# Substitutions in a minibinder against a universal stress protein

The target is a universal stress protein from a Planctomycetales bacterium.

Target sequence: MIRKIDFNTLLVPIDFSENSKAAFAQAIGLVSGDNPVVILLHVIDSALPEFAETHDLGTREQIAQRMRERAGRLLTEYTEACPEGIEVDPIICEGRPFMEILQKADDFAVDAIVMSKVGRRGKVEELLFGSTAEKVLRGSTKPVLVLPSCD

Starting binder sequence: HSEPRLLVRVKIDGYTVEIYARDDEIYPELRDERGRLVKDVSEDYPNGLLREAFGPYFEVFMEIARDKARQ

In silico complex, binder last:
Amino acid sequence: MIRKIDFNTLLVPIDFSENSKAAFAQAIGLVSGDNPVVILLHVIDSALPEFAETHDLGTREQIAQRMRERAGRLLTEYTEACPEGIEVDPIICEGRPFMEILQKADDFAVDAIVMSKVGRRGKVEELLFGSTAEKVLRGSTKPVLVLPSCD
Amino acid sequence: HSEPRLLVRVKIDGYTVEIYARDDEIYPELRDERGRLVKDVSEDYPNGLLREAFGPYFEVFMEIARDKARQ
């Protein structure tokens, strides 16, 4: 007997782009079972507060705190839009996005990661970061659903 | 009192975007690869480059720059 894959707990990395918003909407439509959960994960790329400190815009800690406050306000929009019967759990952390995504997927024992194919991040000198989706795909031990751009 | 001062310089895609403070306000300037001021572009273009670079944190950086402009 072949059993259906059950998406009871899904992890959705959020960078607040239209593509990540579409990934969240898809995860809401996929999650099922008893007490379904969508974990919204935003990773503050630690390179950004470091960059700002290097340019004398404040201490790394002050800048990261402002970024955390901004991310919290943005995540509230997602959690307020959630349908009844689905728990949305917002999480903000700092680090390298792909590493934090992989670690959280393991820590929460998620059934899958749902993310956008396109993750054009901010590029101060284009060489700072590669594709987060590519690195997650290479390192994940969980199923990964990769959605196309919402062009 | 209106002597502009440089707050931050960012290299993006071969351009340099500089944010200046003047009269407690900020404004961007765009410089080419040789450091020459690119005239005849609206602020929308260097601000668009900054938005692409900083993503959801563009407003955070601009708020910080405005705070420094008042110091």

All structures and binding effects described here are computed rather than measured.

## Proline 56 to tyrosine

The starting binder is our first reference, meaning the best design so far. Its loop residue Pro56, changed here to tyrosine, rests against target Phe16 and makes a backbone hydrogen bond to target Arg70. Predicted binding is far weaker than for the reference. The candidate has no reliable pose, but the loop may need proline's rigidity or compact ring.

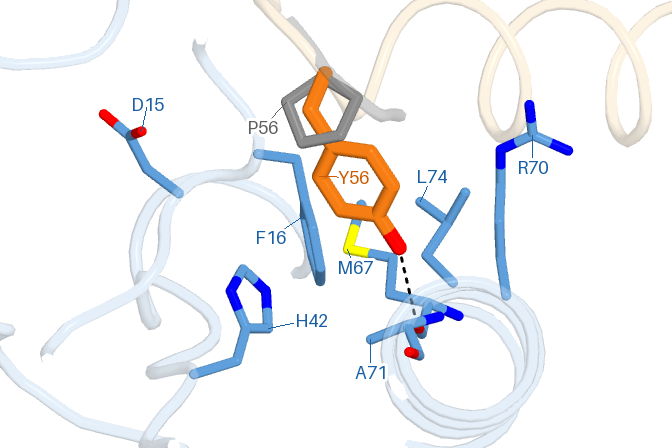
Proline 56 (gray) to tyrosine (orange), with target residues in blue, including Phe16, His42 and Arg70. The close-ups each come from a single predicted structure, whose polar contacts are dashed; some don't hold up in repeat predictions, and the text doesn't count them.

## Phenylalanine 54 to arginine

Arginine replaces Phe54, which lies against target Phe51 from the binder's first helix. Of the two designs, the reference is predicted to bind far better. No convincing complex emerges, plausibly because a charged side chain is a poor partner for that hydrophobic surface.

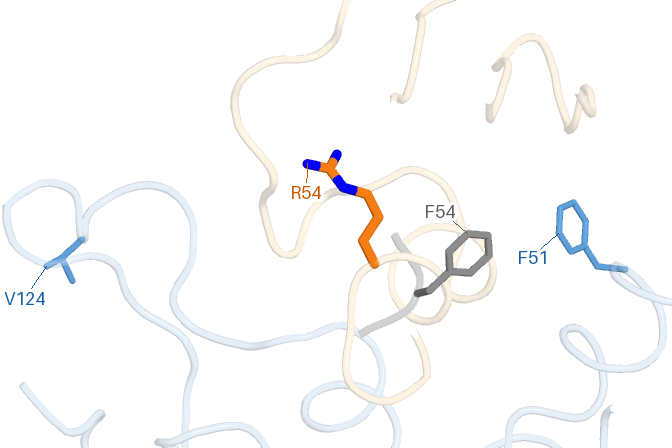
Phenylalanine 54 to arginine, with target Phe51 and Val124.

## Phenylalanine 61 to leucine, lysine 68 to histidine

In the binder's second helix, Phe61 touches target Ala52, Leu57 and Met67, while Lys68 meets target Leu57 and hydrogen-bonds to the backbone of target Asp56. With leucine and histidine there, the complex is expected to be looser. Leu61 only grazes target Leu57, and His68 keeps the packing without the hydrogen bond. Either loss could be responsible.

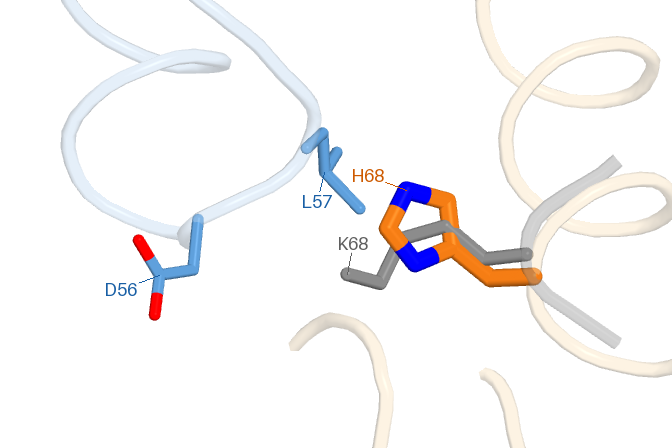
Lysine 68 to histidine, with target Asp56 and Leu57.

## Aspartate 13 to leucine, glutamate 63 to phenylalanine

Two acidic binder residues become hydrophobic: Asp13, in a loop without lasting target contact, and Glu63, which brushes target Arg66 from the second helix. Computed binding falls far below the reference. No dependable pose is available to explain this, though removing negative charge near an arginine-rich site may hurt.

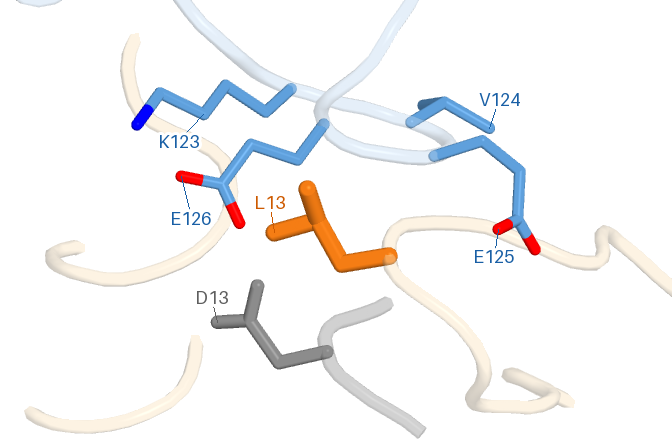
Aspartate 13 to leucine, overlaid on the reference pose, with target Lys123 through Glu126.

## Phenylalanine 61 to valine, isoleucine 64 to tryptophan

This candidate shrinks binder Phe61, which covers target Ala52, Leu57 and Met67, and enlarges binder Ile64, which meets target Leu57, Ile63 and Arg66. The reference is the better predicted binder by a wide margin. The candidate cannot be placed with confidence. Valine may leave a hollow, tryptophan may crowd the target, or both.

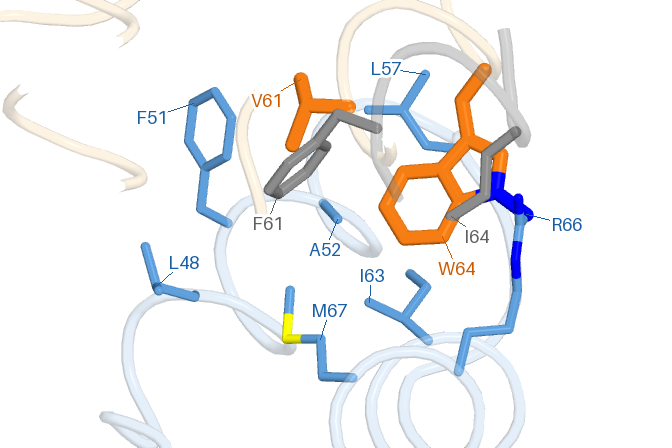
Isoleucine 64 to tryptophan and phenylalanine 61 to valine, with target residues including Leu57, Ile63 and Met67.

## Glutamate 52 to glutamine, glutamate 63 to tyrosine

Glu52, in the binder's first helix, forms a salt bridge with target Arg120, and binder Glu63 skims target Arg66. With glutamine and tyrosine in their places, the modelled complex is much looser. Its pose is uncertain, but a loss of attraction to the target's arginines is again plausible.

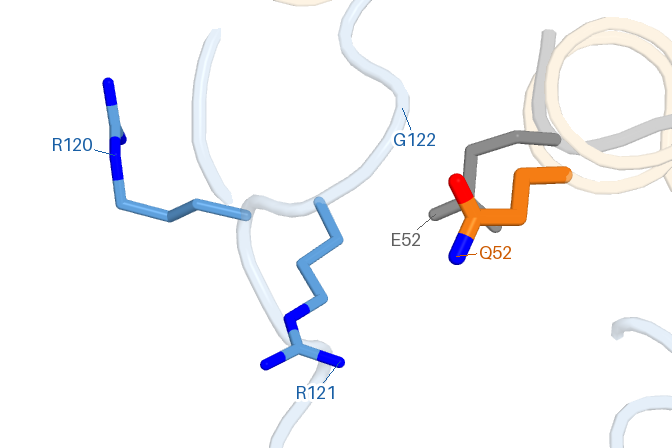
Glutamate 52 to glutamine, with target Arg120, Arg121 and Gly122.

## Isoleucine 12 to valine

Valine trims a carbon from Ile12, which sits in the binder's first strand without a persistent target contact. Predicted binding is stronger, and this candidate becomes the reference. Val12 makes no lasting contact either, so the contacts do not explain the gain.

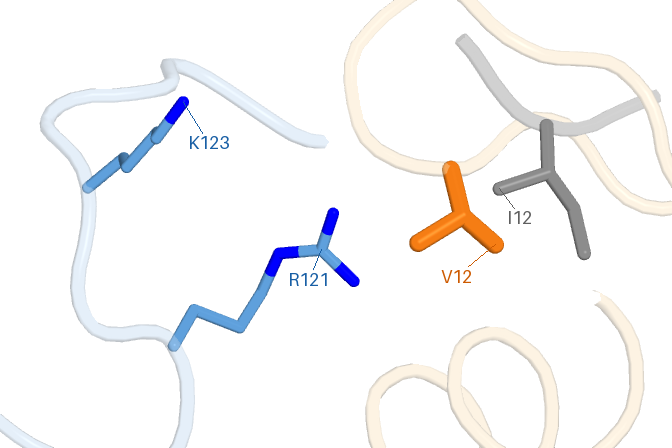
Isoleucine 12 to valine, with target Arg121 and Lys123.

## Alanine 65 to phenylalanine

Phenylalanine replaces Ala65, a residue of the binder's second helix with no regular target partner. Of the two designs, the candidate is predicted to bind better, so Phe65 joins Val12 in the reference.

The new ring reaches target Leu57. Binder Phe54 also picks up target Leu48, and binder Lys68 forms a salt bridge with target Asp56. In exchange, binder Glu59 loses its salt bridge to target Arg70, and binder Phe61 leaves target Leu57. The added hydrophobic coverage probably helps outweigh those losses.

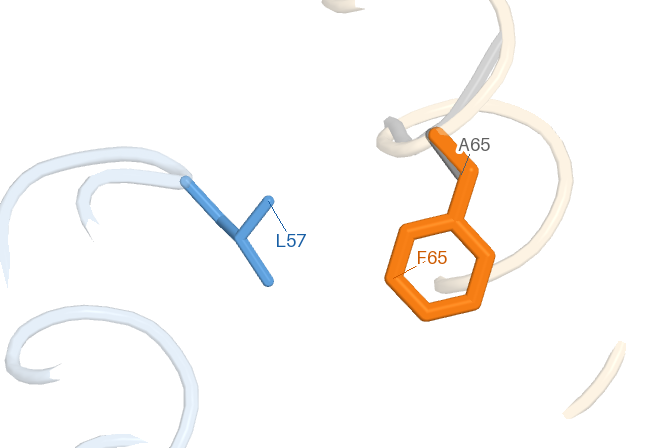
Alanine 65 to phenylalanine, with target Leu57.

## Glycine 55 to phenylalanine

Binder Gly55, a loop residue just within reach of target Arg120, becomes phenylalanine. The complex is expected to be about as tight as before, and the reference stays. The ring lies against target Phe16 and Arg120, binder Glu52 regains its salt bridge to that arginine, and binder Pro56 reaches target Leu74. The cost of replacing a flexible glycine may cancel these additions.

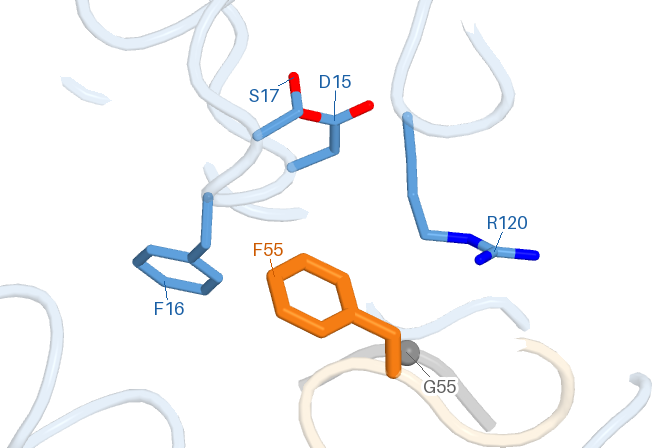
Glycine 55 to phenylalanine, with target Asp15, Phe16, Ser17 and Arg120.

## Phenylalanine 61 to valine, phenylalanine 65 to leucine

Two binder rings give way to smaller aliphatic groups: Phe61, now against target Met67, and Phe65, against target Leu57. Computed binding is far weaker than for the reference. Leu65 still reaches target Leu57, and binder Tyr57 gains target Leu48, but Val61 has no stable contact. That points toward position 61, although the pair does not isolate it.

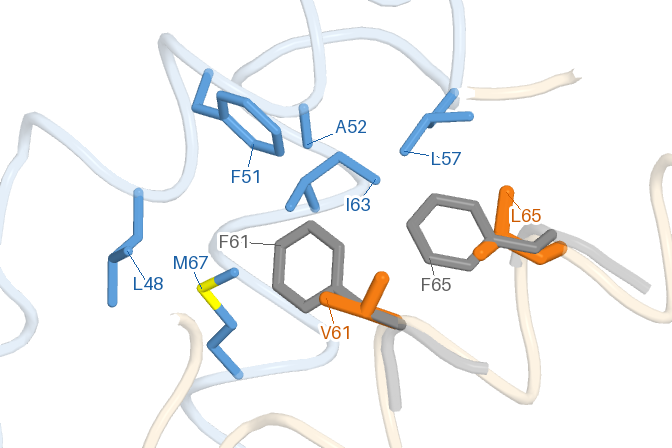
Phenylalanine 61 to valine and phenylalanine 65 to leucine, with target residues including Phe51, Leu57 and Met67.

## Arginine 51 to tryptophan, phenylalanine 61 to glutamate

Arg51, in the binder's first helix, only brushes target Arg120, while binder Phe61 rests on target Met67. Predictions strongly prefer the reference to the candidate carrying tryptophan and glutamate. No trustworthy pose results. Burying a carboxylate in a hydrophobic patch would be costly, though the tryptophan may contribute too.

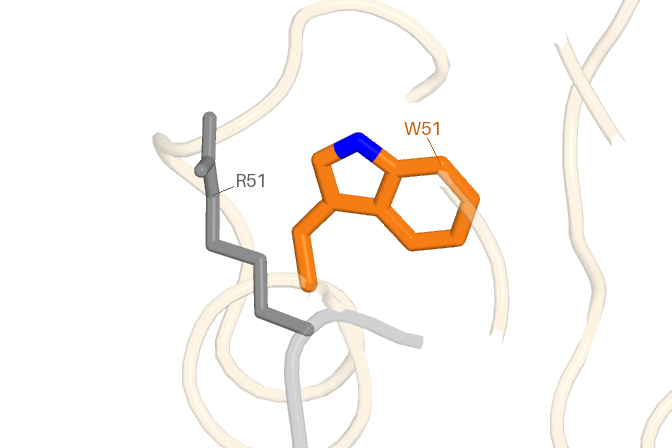
Arginine 51 to tryptophan, overlaid on the reference pose, with no target residue close enough to draw.

## Phenylalanine 54 to tyrosine, lysine 68 to leucine

Binder Phe54 touches target Leu48 and Phe51. Binder Lys68 lies along target Leu57 and holds target Asp56 through a salt bridge and a hydrogen bond to its backbone. With both substitutions, the modelled complex is much looser.

Tyr54 keeps only target Leu48, and Leu68 hardly reaches target Leu57. Binder Phe61 trades target Met67 for Leu57, and binder Asp67 loses its salt bridge to target Arg66. The added hydroxyl may suit the nonpolar patch poorly, and leucine cannot replace lysine's polar bonds, but their effects cannot be separated.

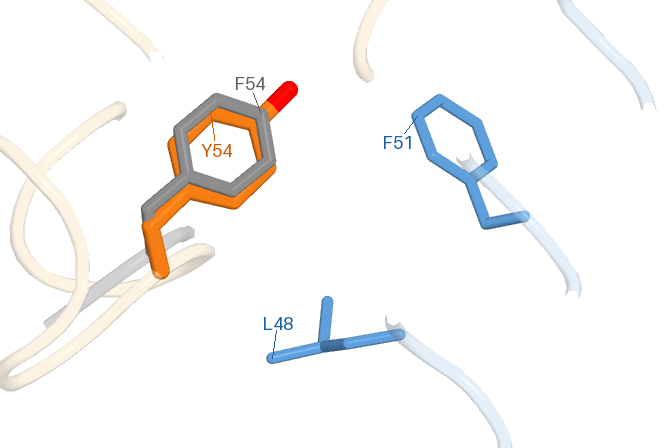
Phenylalanine 54 to tyrosine, with target Leu48 and Phe51.

## Valine 8 to alanine, isoleucine 64 to alanine

Alanine replaces both Val8, which touches target Phe51 and His55 from the binder's first strand, and binder Ile64, which meets target Leu57, Ile63 and Arg66. Predicted binding rises, and both substitutions enter the reference.

Ala8 keeps target His55, while Ala64 only grazes the isoleucine's partners. Binder Val10, Phe61 and Phe65 all gain contact with target Phe51. Binder Val60 loses target Arg70, binder Asp67 loses its salt bridge, and binder Lys68 loses its hydrogen bond to target Asp56. Smaller side chains may let the binder close around target Phe51, though neither alanine can be credited alone.

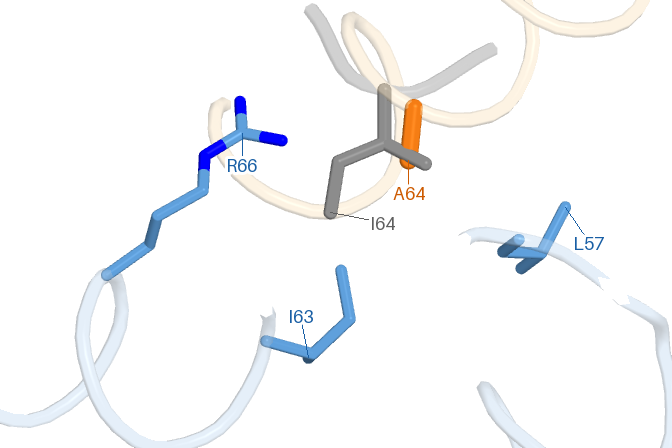
Isoleucine 64 to alanine, with target Leu57, Ile63 and Arg66.

## Aspartate 67 to glutamate

Glutamate lengthens Asp67, which now lacks a steady target partner in the binder's second helix. Neither design is the better predicted binder, so the reference is kept. Glu67 restores the salt bridge to target Arg66, but such a pair may gain little when water competes for both charges.

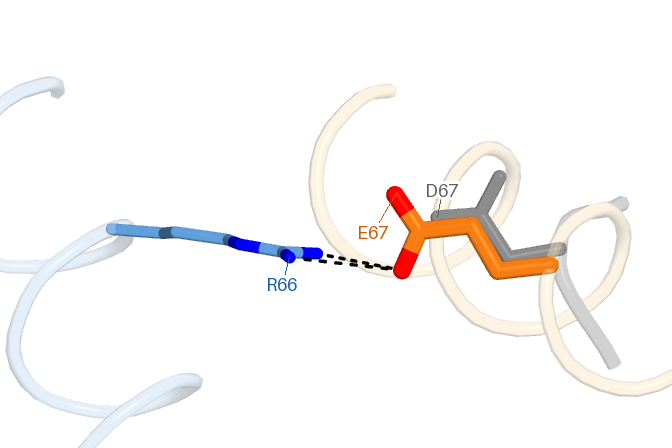
Aspartate 67 to glutamate, with target Arg66.

## Arginine 22 to glutamine

Arg22, in the binder's second strand, has no sustained target contact. With glutamine there, the complex is expected to be about as tight, and the reference stands. Gln22 also stays clear of the target, which probably explains the tolerance.

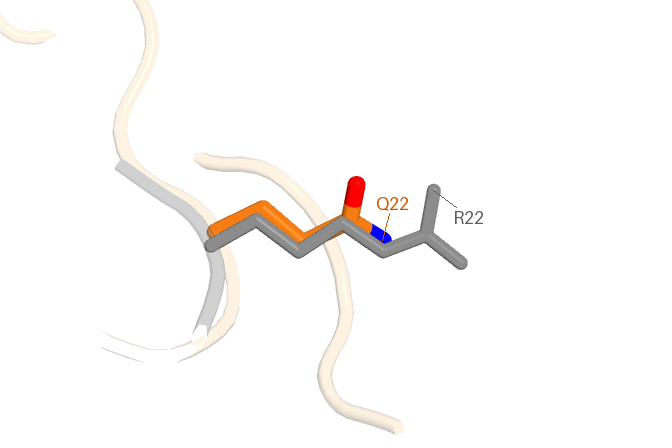
Arginine 22 to glutamine, with no target residue near enough to show.

## Phenylalanine 54 to leucine

Leucine replaces binder Phe54, which spans target Leu48 and Phe51. Computed binding is weaker than for the reference. Leu54 only skims target Leu48, although binder Phe61 gains target Ile63. Hydrophobicity alone seems insufficient here, and the ring's reach and flat face probably matter.

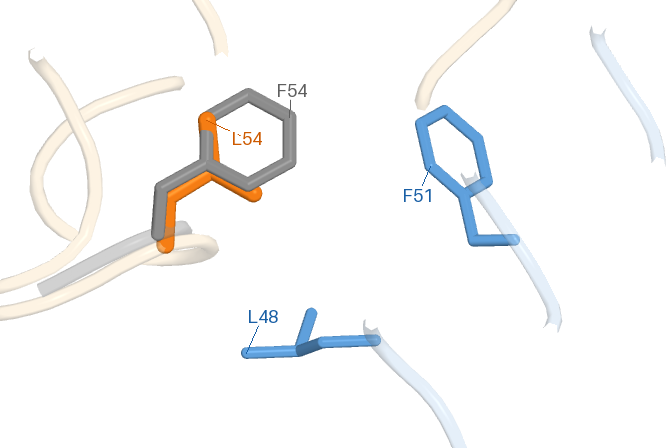
Phenylalanine 54 to leucine, with target Leu48 and Phe51.

## Arginine 34 to asparagine, aspartate 67 to glutamate

This candidate changes the binder's loop residue Arg34 and helical Asp67, neither of which consistently touches the target. Predictions favor neither design, leaving the reference unchanged. Asn34 finds no partner, and Glu67 again pairs with target Arg66, suggesting once more that this bridge adds little.

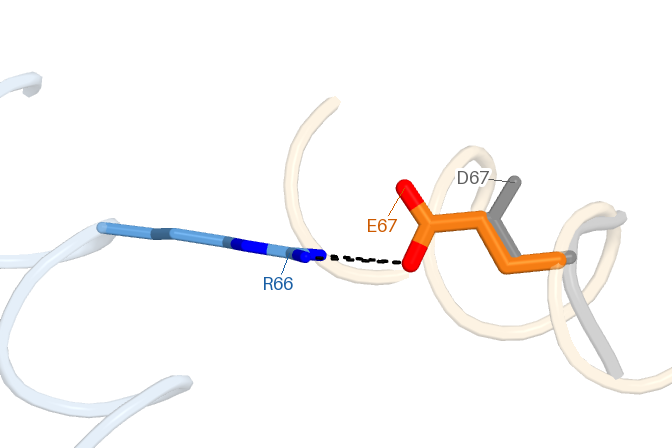
Aspartate 67 to glutamate in the double substitution, with target Arg66.

## Alanine 8 to valine, phenylalanine 65 to leucine

Binder Ala8, against target His55, reverts to valine, while binder Phe65, against target Phe51 and Leu57, becomes leucine. The modelled complex is looser than with the reference. Val8 keeps target His55, and binder Val8, Ala64 and Leu65 all meet target Leu57. However, Leu65 misses target Phe51, and binder Phe54 loses target Leu48. Either substitution could be disturbing the fit around that patch.

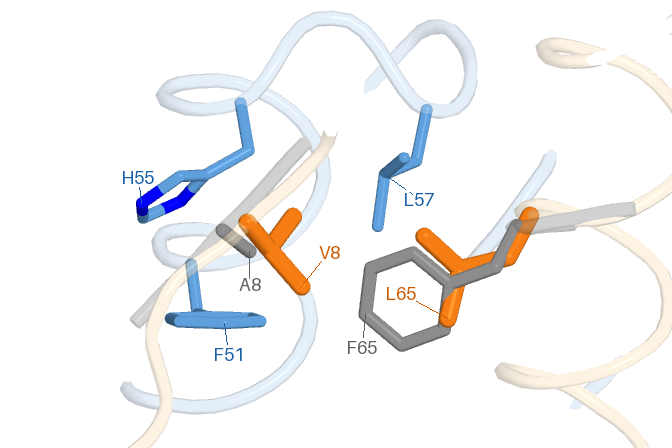
Alanine 8 to valine and phenylalanine 65 to leucine, with target Phe51, His55 and Leu57.

## Glutamate 63 to glycine

Glycine removes the side chain of binder Glu63, which lightly touches target Arg66. Predicted binding is about level with the reference, which is retained. Gly63 has no stable contact, and binder Phe61 gains target Ile63. The charge seems dispensable here, so the earlier losses involving position 63 may reflect the bulky aromatic replacements or their accompanying substitutions.

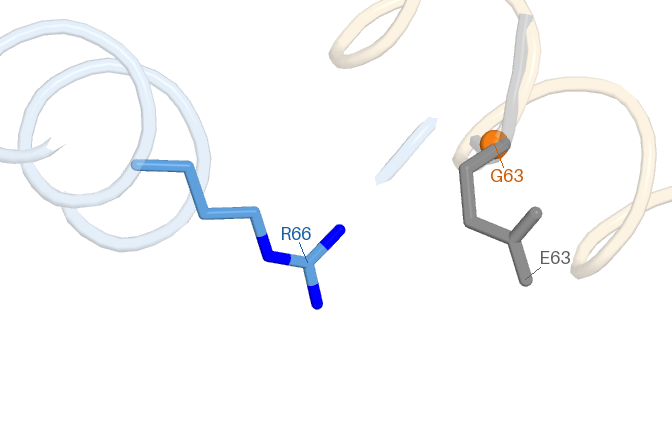
Glutamate 63 to glycine, with target Arg66.

## What this target wants from a binder

The best design combines valine 8 to alanine, isoleucine 12 to valine, isoleucine 64 to alanine and alanine 65 to phenylalanine. It is predicted to bind far better than the starting binder, with a confidently modelled interface.

Final sequence: HSEPRLLARVKVDGYTVEIYARDDEIYPELRDERGRLVKDVSEDYPNGLLREAFGPYFEVFMEAFRDKARQ

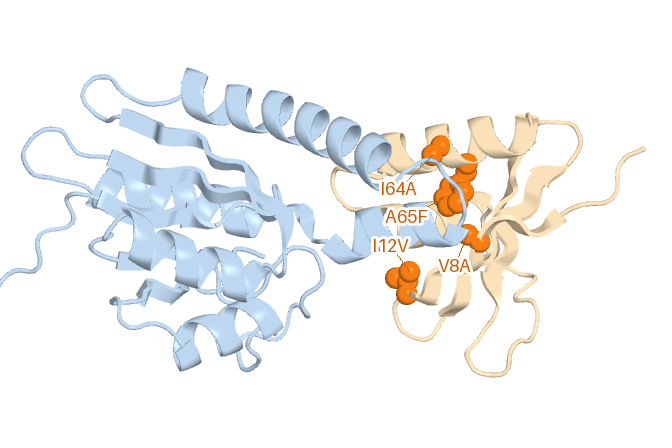
The final complex, with the target pale blue, the binder pale orange and the changed side chains as orange spheres.

The predictions favor a cluster of phenylalanines around target Phe51. Binder Phe54, Phe61 and Phe65 all touch it, as does binder Val10. Phe54 also covers target Leu48, Phe61 covers target Leu48, Ala52 and Met67, and Phe65 covers target Leu57. Beside these rings, alanines at binder positions 8 and 64 are favored as a pair. Valine is preferred to isoleucine at position 12, for no evident reason.

Around this center, binder Pro56 meets target Phe16 and Arg70, and binder Lys68 lies on target Leu57 while hydrogen-bonding to the backbone of target His55. Binder Glu52 makes a backbone hydrogen bond to target Arg120. Keeping all three is favored, though the lysine and glutamate are only tested alongside other substitutions. Binder Tyr57 hydrogen-bonds to target His42 and binder Val60 rests on target Arg66, but neither is varied.

The predictions disfavor arginine or leucine at binder position 54 and tyrosine at 56, along with every candidate that replaces Phe61, puts tyrosine at 54, or adds an aromatic residue at 63 or 64. Extra peripheral contacts, from a ring at 55 or a salt bridge at 67, bring no clear predicted benefit. A close fit over the target's hydrophobic patch appears to matter more.